# Fitting a nanobody to a helical face of a DUF2383 protein

The site on this DUF2383 domain-containing protein posed a problem of mixed chemistry: aliphatic side chains lay among glutamates, lysines and small polar residues on a largely helical surface. A binder had to cover the nonpolar patches while leaving the charged groups either solvated or paired.

Target sequence: MDKNEALIQEVYKNTKMGGDSIIDLIDRANDPKFRSEMTSELESYRRFSEEASRRLQERGLKPTELTATAKMGAKLGMAFNTLLDTTTSHLAELMINGATMGIIDLEKKLNDGTYSCDAKNLAEDVLKFEKSTVERLGEFL

Starting nanobody: QVQLVETGGGLVQPGGSLRLSCTASGFTVSNNNMTWYRQAPGKQRELVAVIIGKTGSTNYTDSVRGRFTISRDNTKNMVYLQMNSLKPEDTAVYYCNVLESDSWGQGTQVTVSS

The predicted pose of the binder on its target:
Amino acid sequence: MDKNEALIQEVYKNTKMGGDSIIDLIDRANDPKFRSEMTSELESYRRFSEEASRRLQERGLKPTELTATAKMGAKLGMAFNTLLDTTTSHLAELMINGATMGIIDLEKKLNDGTYSCDAKNLAEDVLKFEKSTVERLGEFL
Amino acid sequence: QVQLVETGGGLVQPGGSLRLSCTASGFTVSNNNMTWYRQAPGKQRELVAVIIGKTGSTNYTDSVRGRFTISRDNTKNMVYLQMNSLKPEDTAVYYCNVLESDSWGQGTQVTVSS
Repeated sequence: MDKNEALIQEVYKNTKMGGDSIIDLIDRANDPKFRSEMTSELESYRRFSEEASRRLQERGLKPTELTATAKMGAKLGMAFNTLLDTTTSHLAELMINGATMGIIDLEKKLNDGTYSCDAKNLAEDVLKFEKSTVERLGEFL
Repeated sequence: QVQLVETGGGLVQPGGSLRLSCTASGFTVSNNNMTWYRQAPGKQRELVAVIIGKTGSTNYTDSVRGRFTISRDNTKNMVYLQMNSLKPEDTAVYYCNVLESDSWGQGTQVTVSS
């Protein structure tokens, strides 16, 4: 797999995991403003994962299966902690921790190689979104 | 005006330790998500450590987890990076920043060489 395809796969995994984590948590969120923020973030994550998927298909590839990555939220303890503590502040902290992991993983992937502008720009757009997400979620802590 | 000044870099042998300091002015570190980034030659800046302002929660890139510790002193408006068990691959210019910011200081050079 060339480096550009690997980066686009990482974008897909990162953003798909983010969206799936929100799906896992949103029924536990009781604050309407927080639910609105979660819905907006879910929509953005889906747009990114769909764009990454579209680019892979244009290259004759399929997005990587996400069974292991779809469980990342559970591995971060989000599901267990949410069952016991469903305060807006706690849910926001869990989501911030997940977004921070996504930033770290994607920046590390960008350092793994040299990329075309198209692939790099997609990844950088996701990074900008995730960093702003951490800031917006901070309002709920 | 917002400024971040990094100090504490230097030349160290593998296995050594350094403590980096970041002096912030123009804003308060305690309610901001503060970071350390690094940039090795020919590489892009990468997030190394983050401390969440409101909670003090930390996260790290895997290659430094257990070796590096981000911390802050809110009364001095400073952020720190304690770096232990340094390896040659930790050689980079280290930058302190607010997570969202795209404005960078000069950084501080850390060189790990036998």

All structures and binding effects described here came from calculation, not experiment. Numbering runs sequentially along each chain rather than following an antibody scheme.

In the starting model, the nanobody's framework supplied much of the interface. Its Y37 hydrogen-bonded to target E107 and K131, L47 lay against target I103 and I104, and K43 and Q44 engaged target N111. CDR2 reached target E93, I96 and L141, while CDR3 rested near target V134. Each step was compared with the baseline, the best design up to that point.

## Step 1: V98W/L99I/E100S

The CDR3 substitutions V98W/L99I/E100S were predicted to be beneficial and became the baseline. Binder E100 had sat close to the like charge of target E135, whereas S100 hydrogen-bonded to it through both backbone and side chain. I99 kept the leucine's contacts with target K131 and V134, exchanging I103 for E135, which W98 only grazed. Framework E46 also gained a hydrogen bond to target N111. Relief of charge repulsion was a plausible contributor, but no substitution was tested alone.

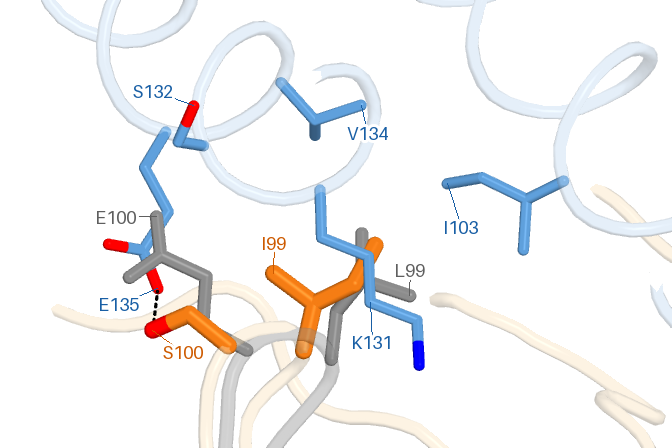
L99I and E100S near target K131, V134 and E135, with old side chains gray, new ones orange and target residues blue. The close-ups each come from a single predicted structure, whose polar contacts are dashed; the description keeps to bonds found in a majority of the models.

## Step 2: I99T

I99T, in CDR3, was strongly disfavored by the calculation. The isoleucine had rested against target K131, V134 and E135, and the threonine variant could not be placed reliably. A shorter, more polar side chain probably covered this patch poorly.

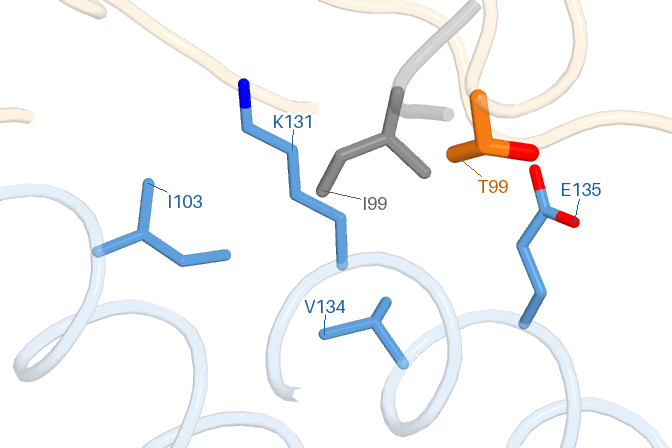
I99T laid onto the earlier pose, beside target I103, K131, V134 and E135.

## Step 3: N32W

The calculation favored N32W, in CDR1, and it was carried forward. The asparagine had made no persistent contact, while the tryptophan lay against target E135. The larger side chain may have reached surface that asparagine could not.

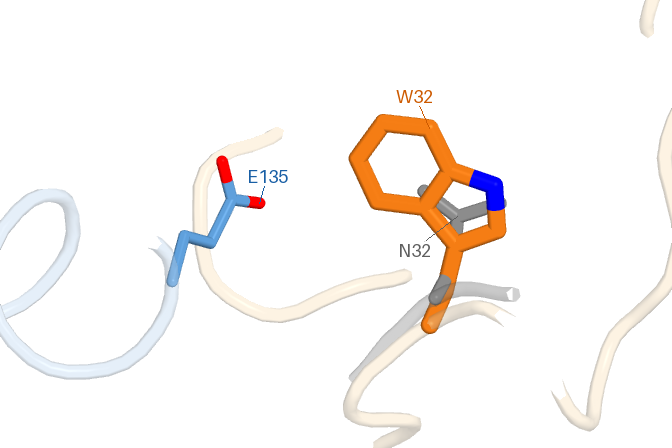
N32W beside target E135.

## Step 4: N33S

N33S, at the next CDR1 position, was predicted to be deleterious and was dropped. The asparagine had packed against target V134, which serine scarcely reached, suggesting that the extra length mattered.

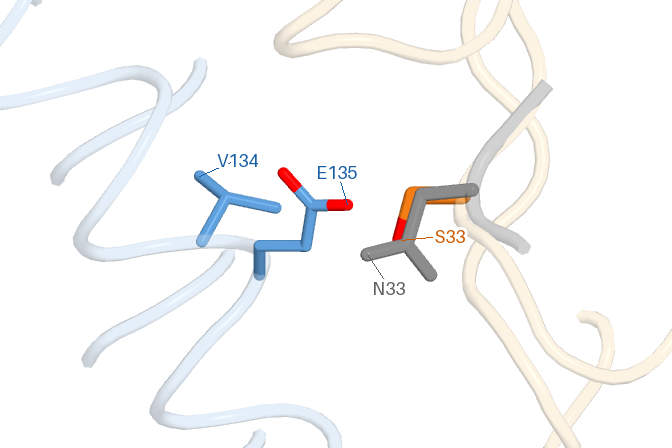
N33S with target V134 and E135.

## Step 5: I52W/K54H/I99Y

Together, I52W/K54H/I99Y were predicted to be strongly deleterious. In the baseline, CDR2 residues I52 and K54 had contacted target I96 and L141, respectively, and I99 in CDR3 had covered target V134 and E135. No dependable complex emerged with the three rings in their place. Crowding was possible, but this step could not locate the cause.

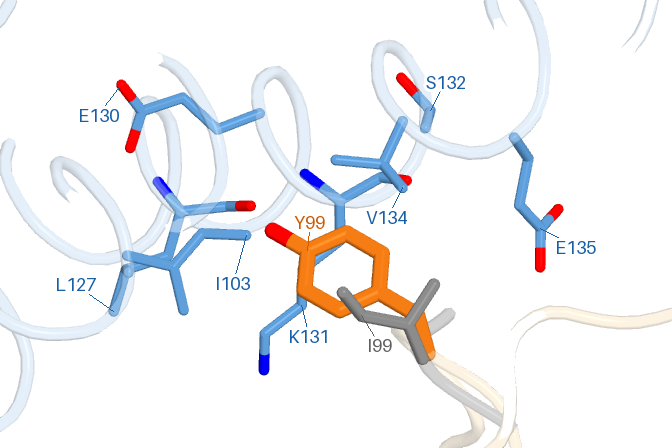
I99Y laid onto the earlier pose, among target residues including I103, K131, V134 and E135.

## Step 6: T55I/S57Q/S100F

The calculation heavily disfavored T55I/S57Q/S100F. In CDR2, T55 had touched target L141 and S57 had hydrogen-bonded to target E93, while S100 in CDR3 had bonded to target E135. All three small hydroxyl side chains gave way to larger ones, and the binding mode became uncertain. Lost hydrogen bonds and added bulk were both candidate explanations.

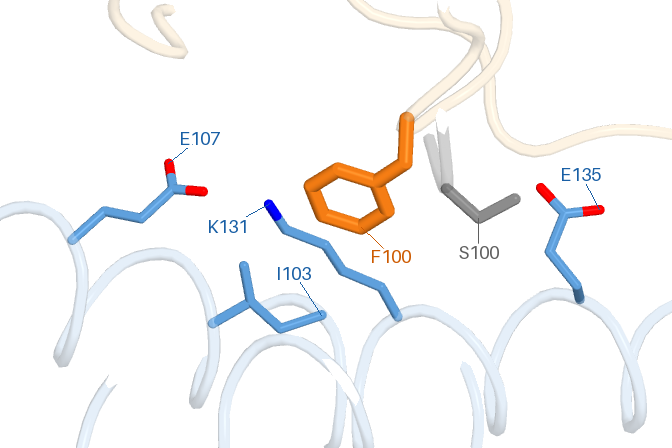
S100F with target I103, E107, K131 and E135.

## Step 7: S100Y

On its own, S100Y was predicted to be strongly deleterious. The serine had sat against target E135 and hydrogen-bonded to it, but the variant had no trustworthy placement. Tyrosine carries its hydroxyl at the far end of a rigid ring, so it probably could not reproduce that short-range bond.

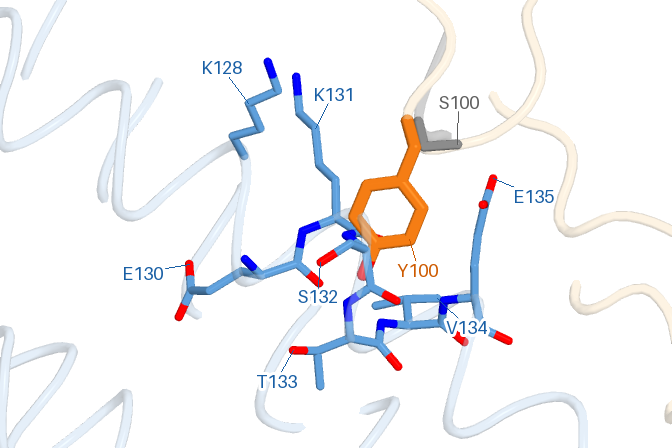
S100Y superimposed on the earlier pose, near target K128, K131, S132 and E135.

## Step 8: N59Y

N59Y, in CDR2, was strongly disfavored by the calculation. The asparagine had only skimmed target N97, T100 and M101, whereas tyrosine packed against N97 and T100 and hydrogen-bonded to N97. Binder N33 also gained a bond to the backbone of target V134.

Elsewhere, however, binder I52 lost its contact with target I96, and the hydrogen bonds from binder S57 to target E93 and binder Q44 to target K120 disappeared. Accommodating the ring apparently cost more across the interface than it returned locally, and N59 stayed.

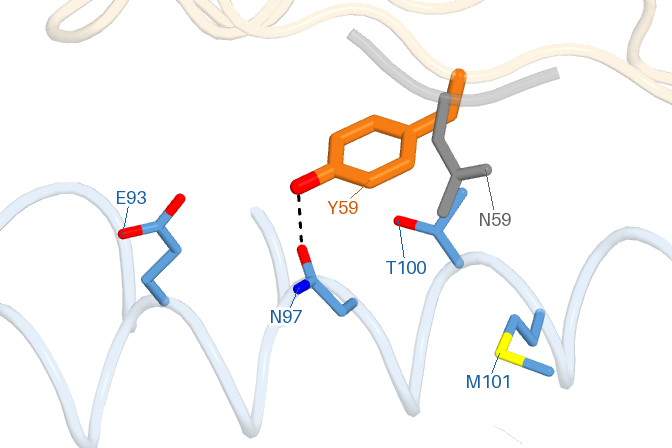
N59Y with target E93, N97, T100 and M101.

## Step 9: V50F

V50F, in CDR2, was predicted to be neutral, leaving the baseline unchanged. Valine had just brushed target T100, while phenylalanine packed against target I96, T100 and V134. Meanwhile, binder T55 left target L141 to contact and hydrogen-bond with target E93. There was room for the ring, but the additional contacts brought no clear computed advantage.

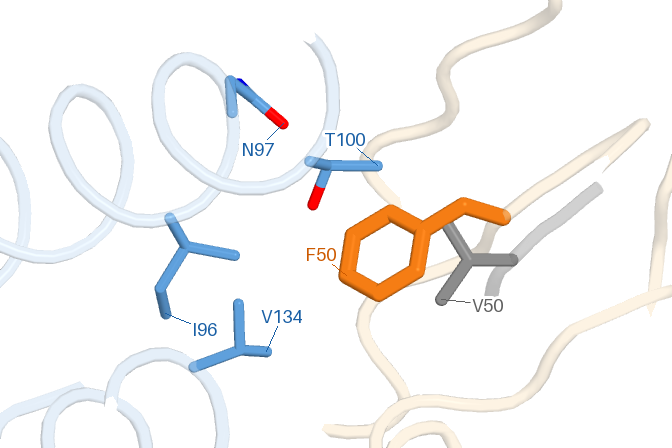
V50F among target I96, N97, T100 and V134.

## Step 10: I99Y

Taken alone, I99Y was predicted to be severely deleterious. Isoleucine's packing against target V134 and E135 gave way to an ill-defined complex. This substitution could therefore have accounted for step 5, although that did not clear its companions. With threonine also disfavored, the position seemed to need a medium-sized aliphatic side chain.

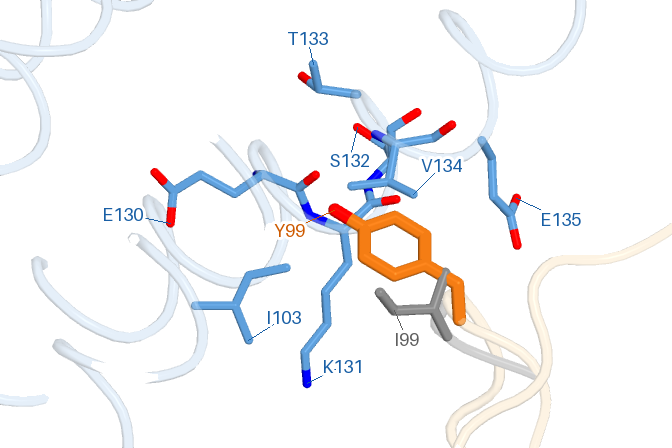
I99Y overlaid on the earlier pose, near target I103, K131, V134 and E135.

## Step 11: V50I

V50I was favored by the calculation and entered the baseline. Isoleucine kept valine's light touch on target T100 and added another on target V134, while binder N33 gained a hydrogen bond to the V134 backbone. The extra carbon may have helped the neighboring loops settle. Direct packing alone did not explain the gain, since phenylalanine had packed more extensively without benefit.

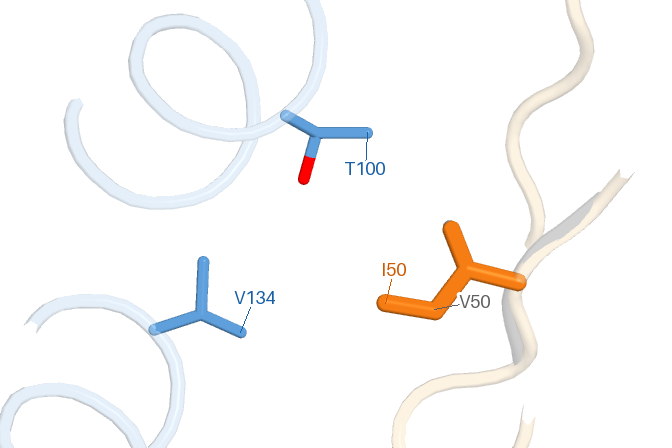
V50I beside target T100 and V134.

## Step 12: T55S/N59K/S100L

The combination T55S/N59K/S100L was predicted to be strongly deleterious. Binder T55 and N59 had rested on target L141 and T100, respectively, and binder S100 had bonded to target E135. The variant found no convincing orientation. Leucine's side chain could not supply the serine's hydrogen bond, though either CDR2 substitution might also have contributed.

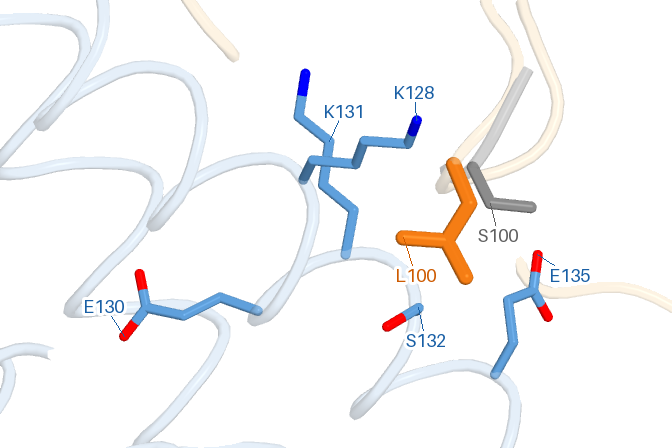
S100L laid onto the earlier pose, near target K128, K131, S132 and E135.

## Step 13: W32R

W32R came out as neutral in the calculation, and tryptophan was retained. It had packed against target E135, whereas arginine made no lasting contact despite its complementary charge. Binder N33 lost its hydrogen bonds to target V134 and E135, and binder S100 lost its bond to E135. The contacts did not explain why these losses cost so little, which cautioned against treating any of them as indispensable.

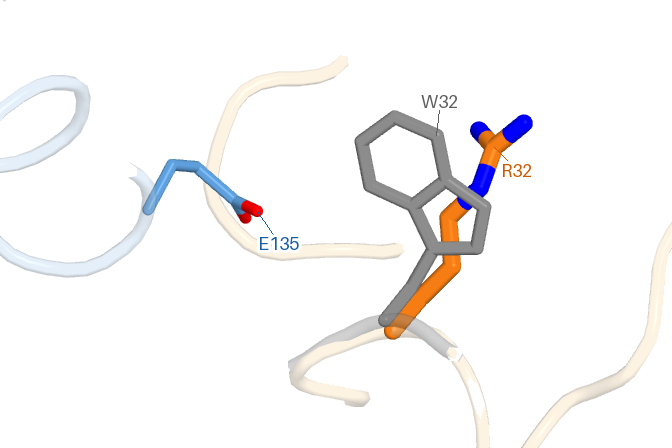
W32R beside target E135.

## Step 14: I50P

The calculation strongly disfavored I50P. Isoleucine had made only glancing contacts with target T100 and V134, yet the proline variant could not be positioned with confidence. Proline lacks an amide hydrogen and restricts the backbone, so it may have distorted the strand leading into CDR2.

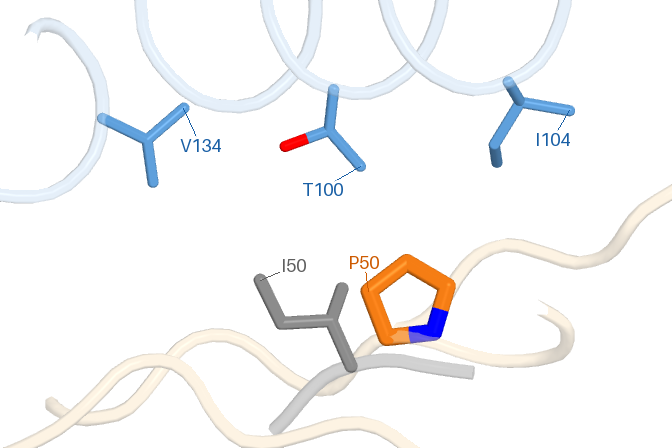
I50P with target T100, I104 and V134.

## Step 15: I50H/I52M/S57A

Within CDR2, I50H/I52M/S57A was predicted to be severely deleterious. Binder I50 had grazed target T100 and V134, I52 had covered target I96, and S57 had bonded to target E93. The variant gave no reliable interface to inspect. Removing the hydroxyl or reshaping either aliphatic contact could have been responsible.

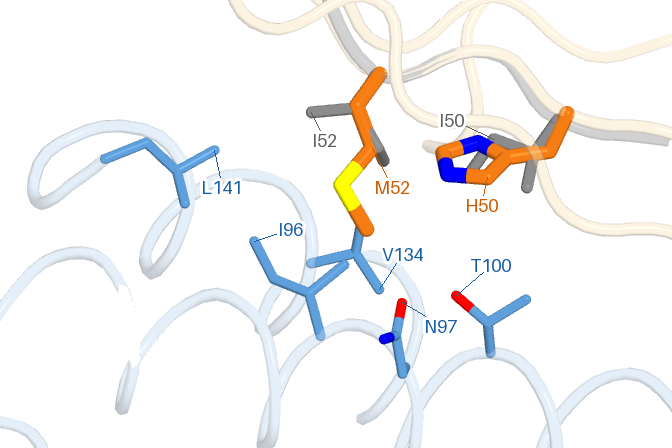
I50H and I52M laid onto the earlier pose, near target I96, T100, V134 and L141.

## Step 16: I99T

I99T, now on a baseline carrying W32 and I50, was again strongly disfavored by the calculation. Here isoleucine had contacted target I103, K131, V134 and E135, and threonine once more left the complex unresolved. The intervening gains had apparently not relaxed the need for nonpolar packing at this position.

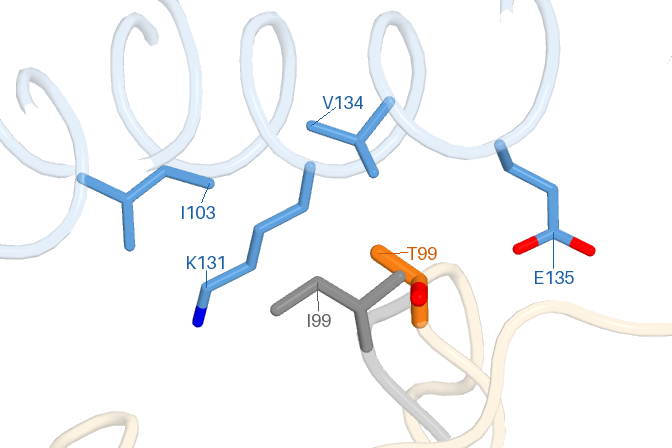
I99T with target I103, K131, V134 and E135.

## Step 17: I52N/I99T/S100Q

I52N/I99T/S100Q was predicted to be strongly deleterious. It put polar side chains where binder isoleucines had covered target I96 and the patch around V134, and lengthened the residue bonded to target E135. No credible binding mode remained. Because I99T alone had done comparable damage, little could be concluded about the other two substitutions.

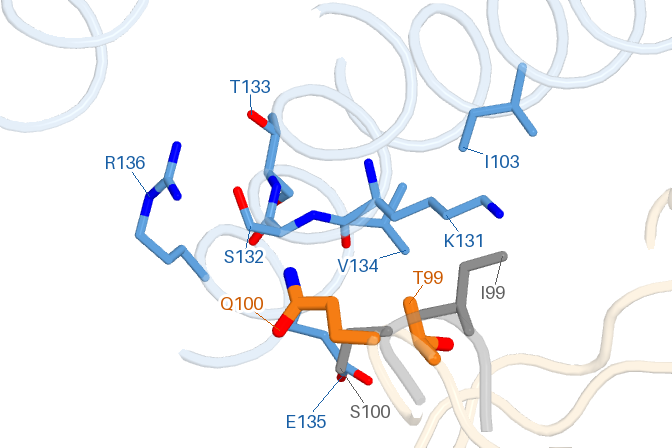
I99T and S100Q overlaid on the earlier pose, near target I103, K131, V134 and E135.

## The resulting design: N32W/V50I/V98W/L99I/E100S

The best design was the baseline established in step 11, which the calculation favored over the starting nanobody by a wide margin. Its interface was predicted with confidence.

Final sequence: QVQLVETGGGLVQPGGSLRLSCTASGFTVSNWNMTWYRQAPGKQRELVAIIIGKTGSTNYTDSVRGRFTISRDNTKNMVYLQMNSLKPEDTAVYYCNWISSDSWGQGTQVTVSS

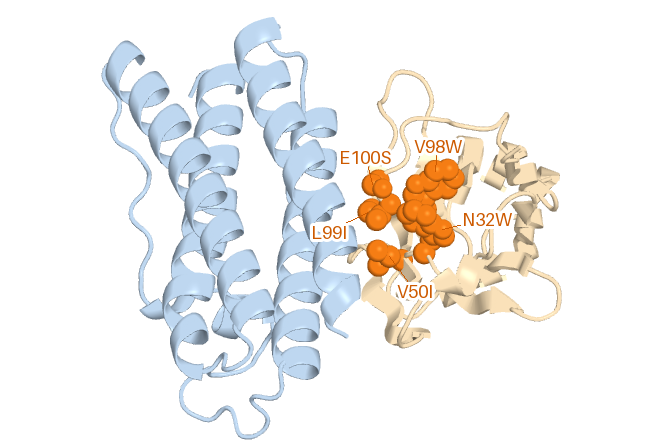
The whole final complex, with the target pale blue, the binder pale orange and side chains that differ from the start as orange spheres.

## What the predictions favored at this site

The predictions favored a medium aliphatic side chain at binder position 99, where isoleucine covered target I103, K131, V134 and E135. Beside it, they favored a small hydrogen-bond donor, S100, facing target E135, although its advantage over glutamate was seen only within a triple substitution. In CDR1, asparagine was preferred to serine at 33, and tryptophan to asparagine at 32, where arginine did about as well as tryptophan. Isoleucine was the best residue tried at 50.

The favored design also kept CDR2 residues I52 against target I96, S57 bonded to target E93, and K54 and T55 against target L141. Its framework held target E107 and K131 through Y37, target I103 and I104 through L47, and target N111 through K43, Q44 and E46. None of these positions was varied alone, so their individual importance remained untested.

The substitutions to avoid, by prediction, were threonine or tyrosine at 99, tyrosine at 59 or 100, and proline at 50. Extra local contact was an unreliable guide, and a larger side chain had to be judged by what happened across the whole interface.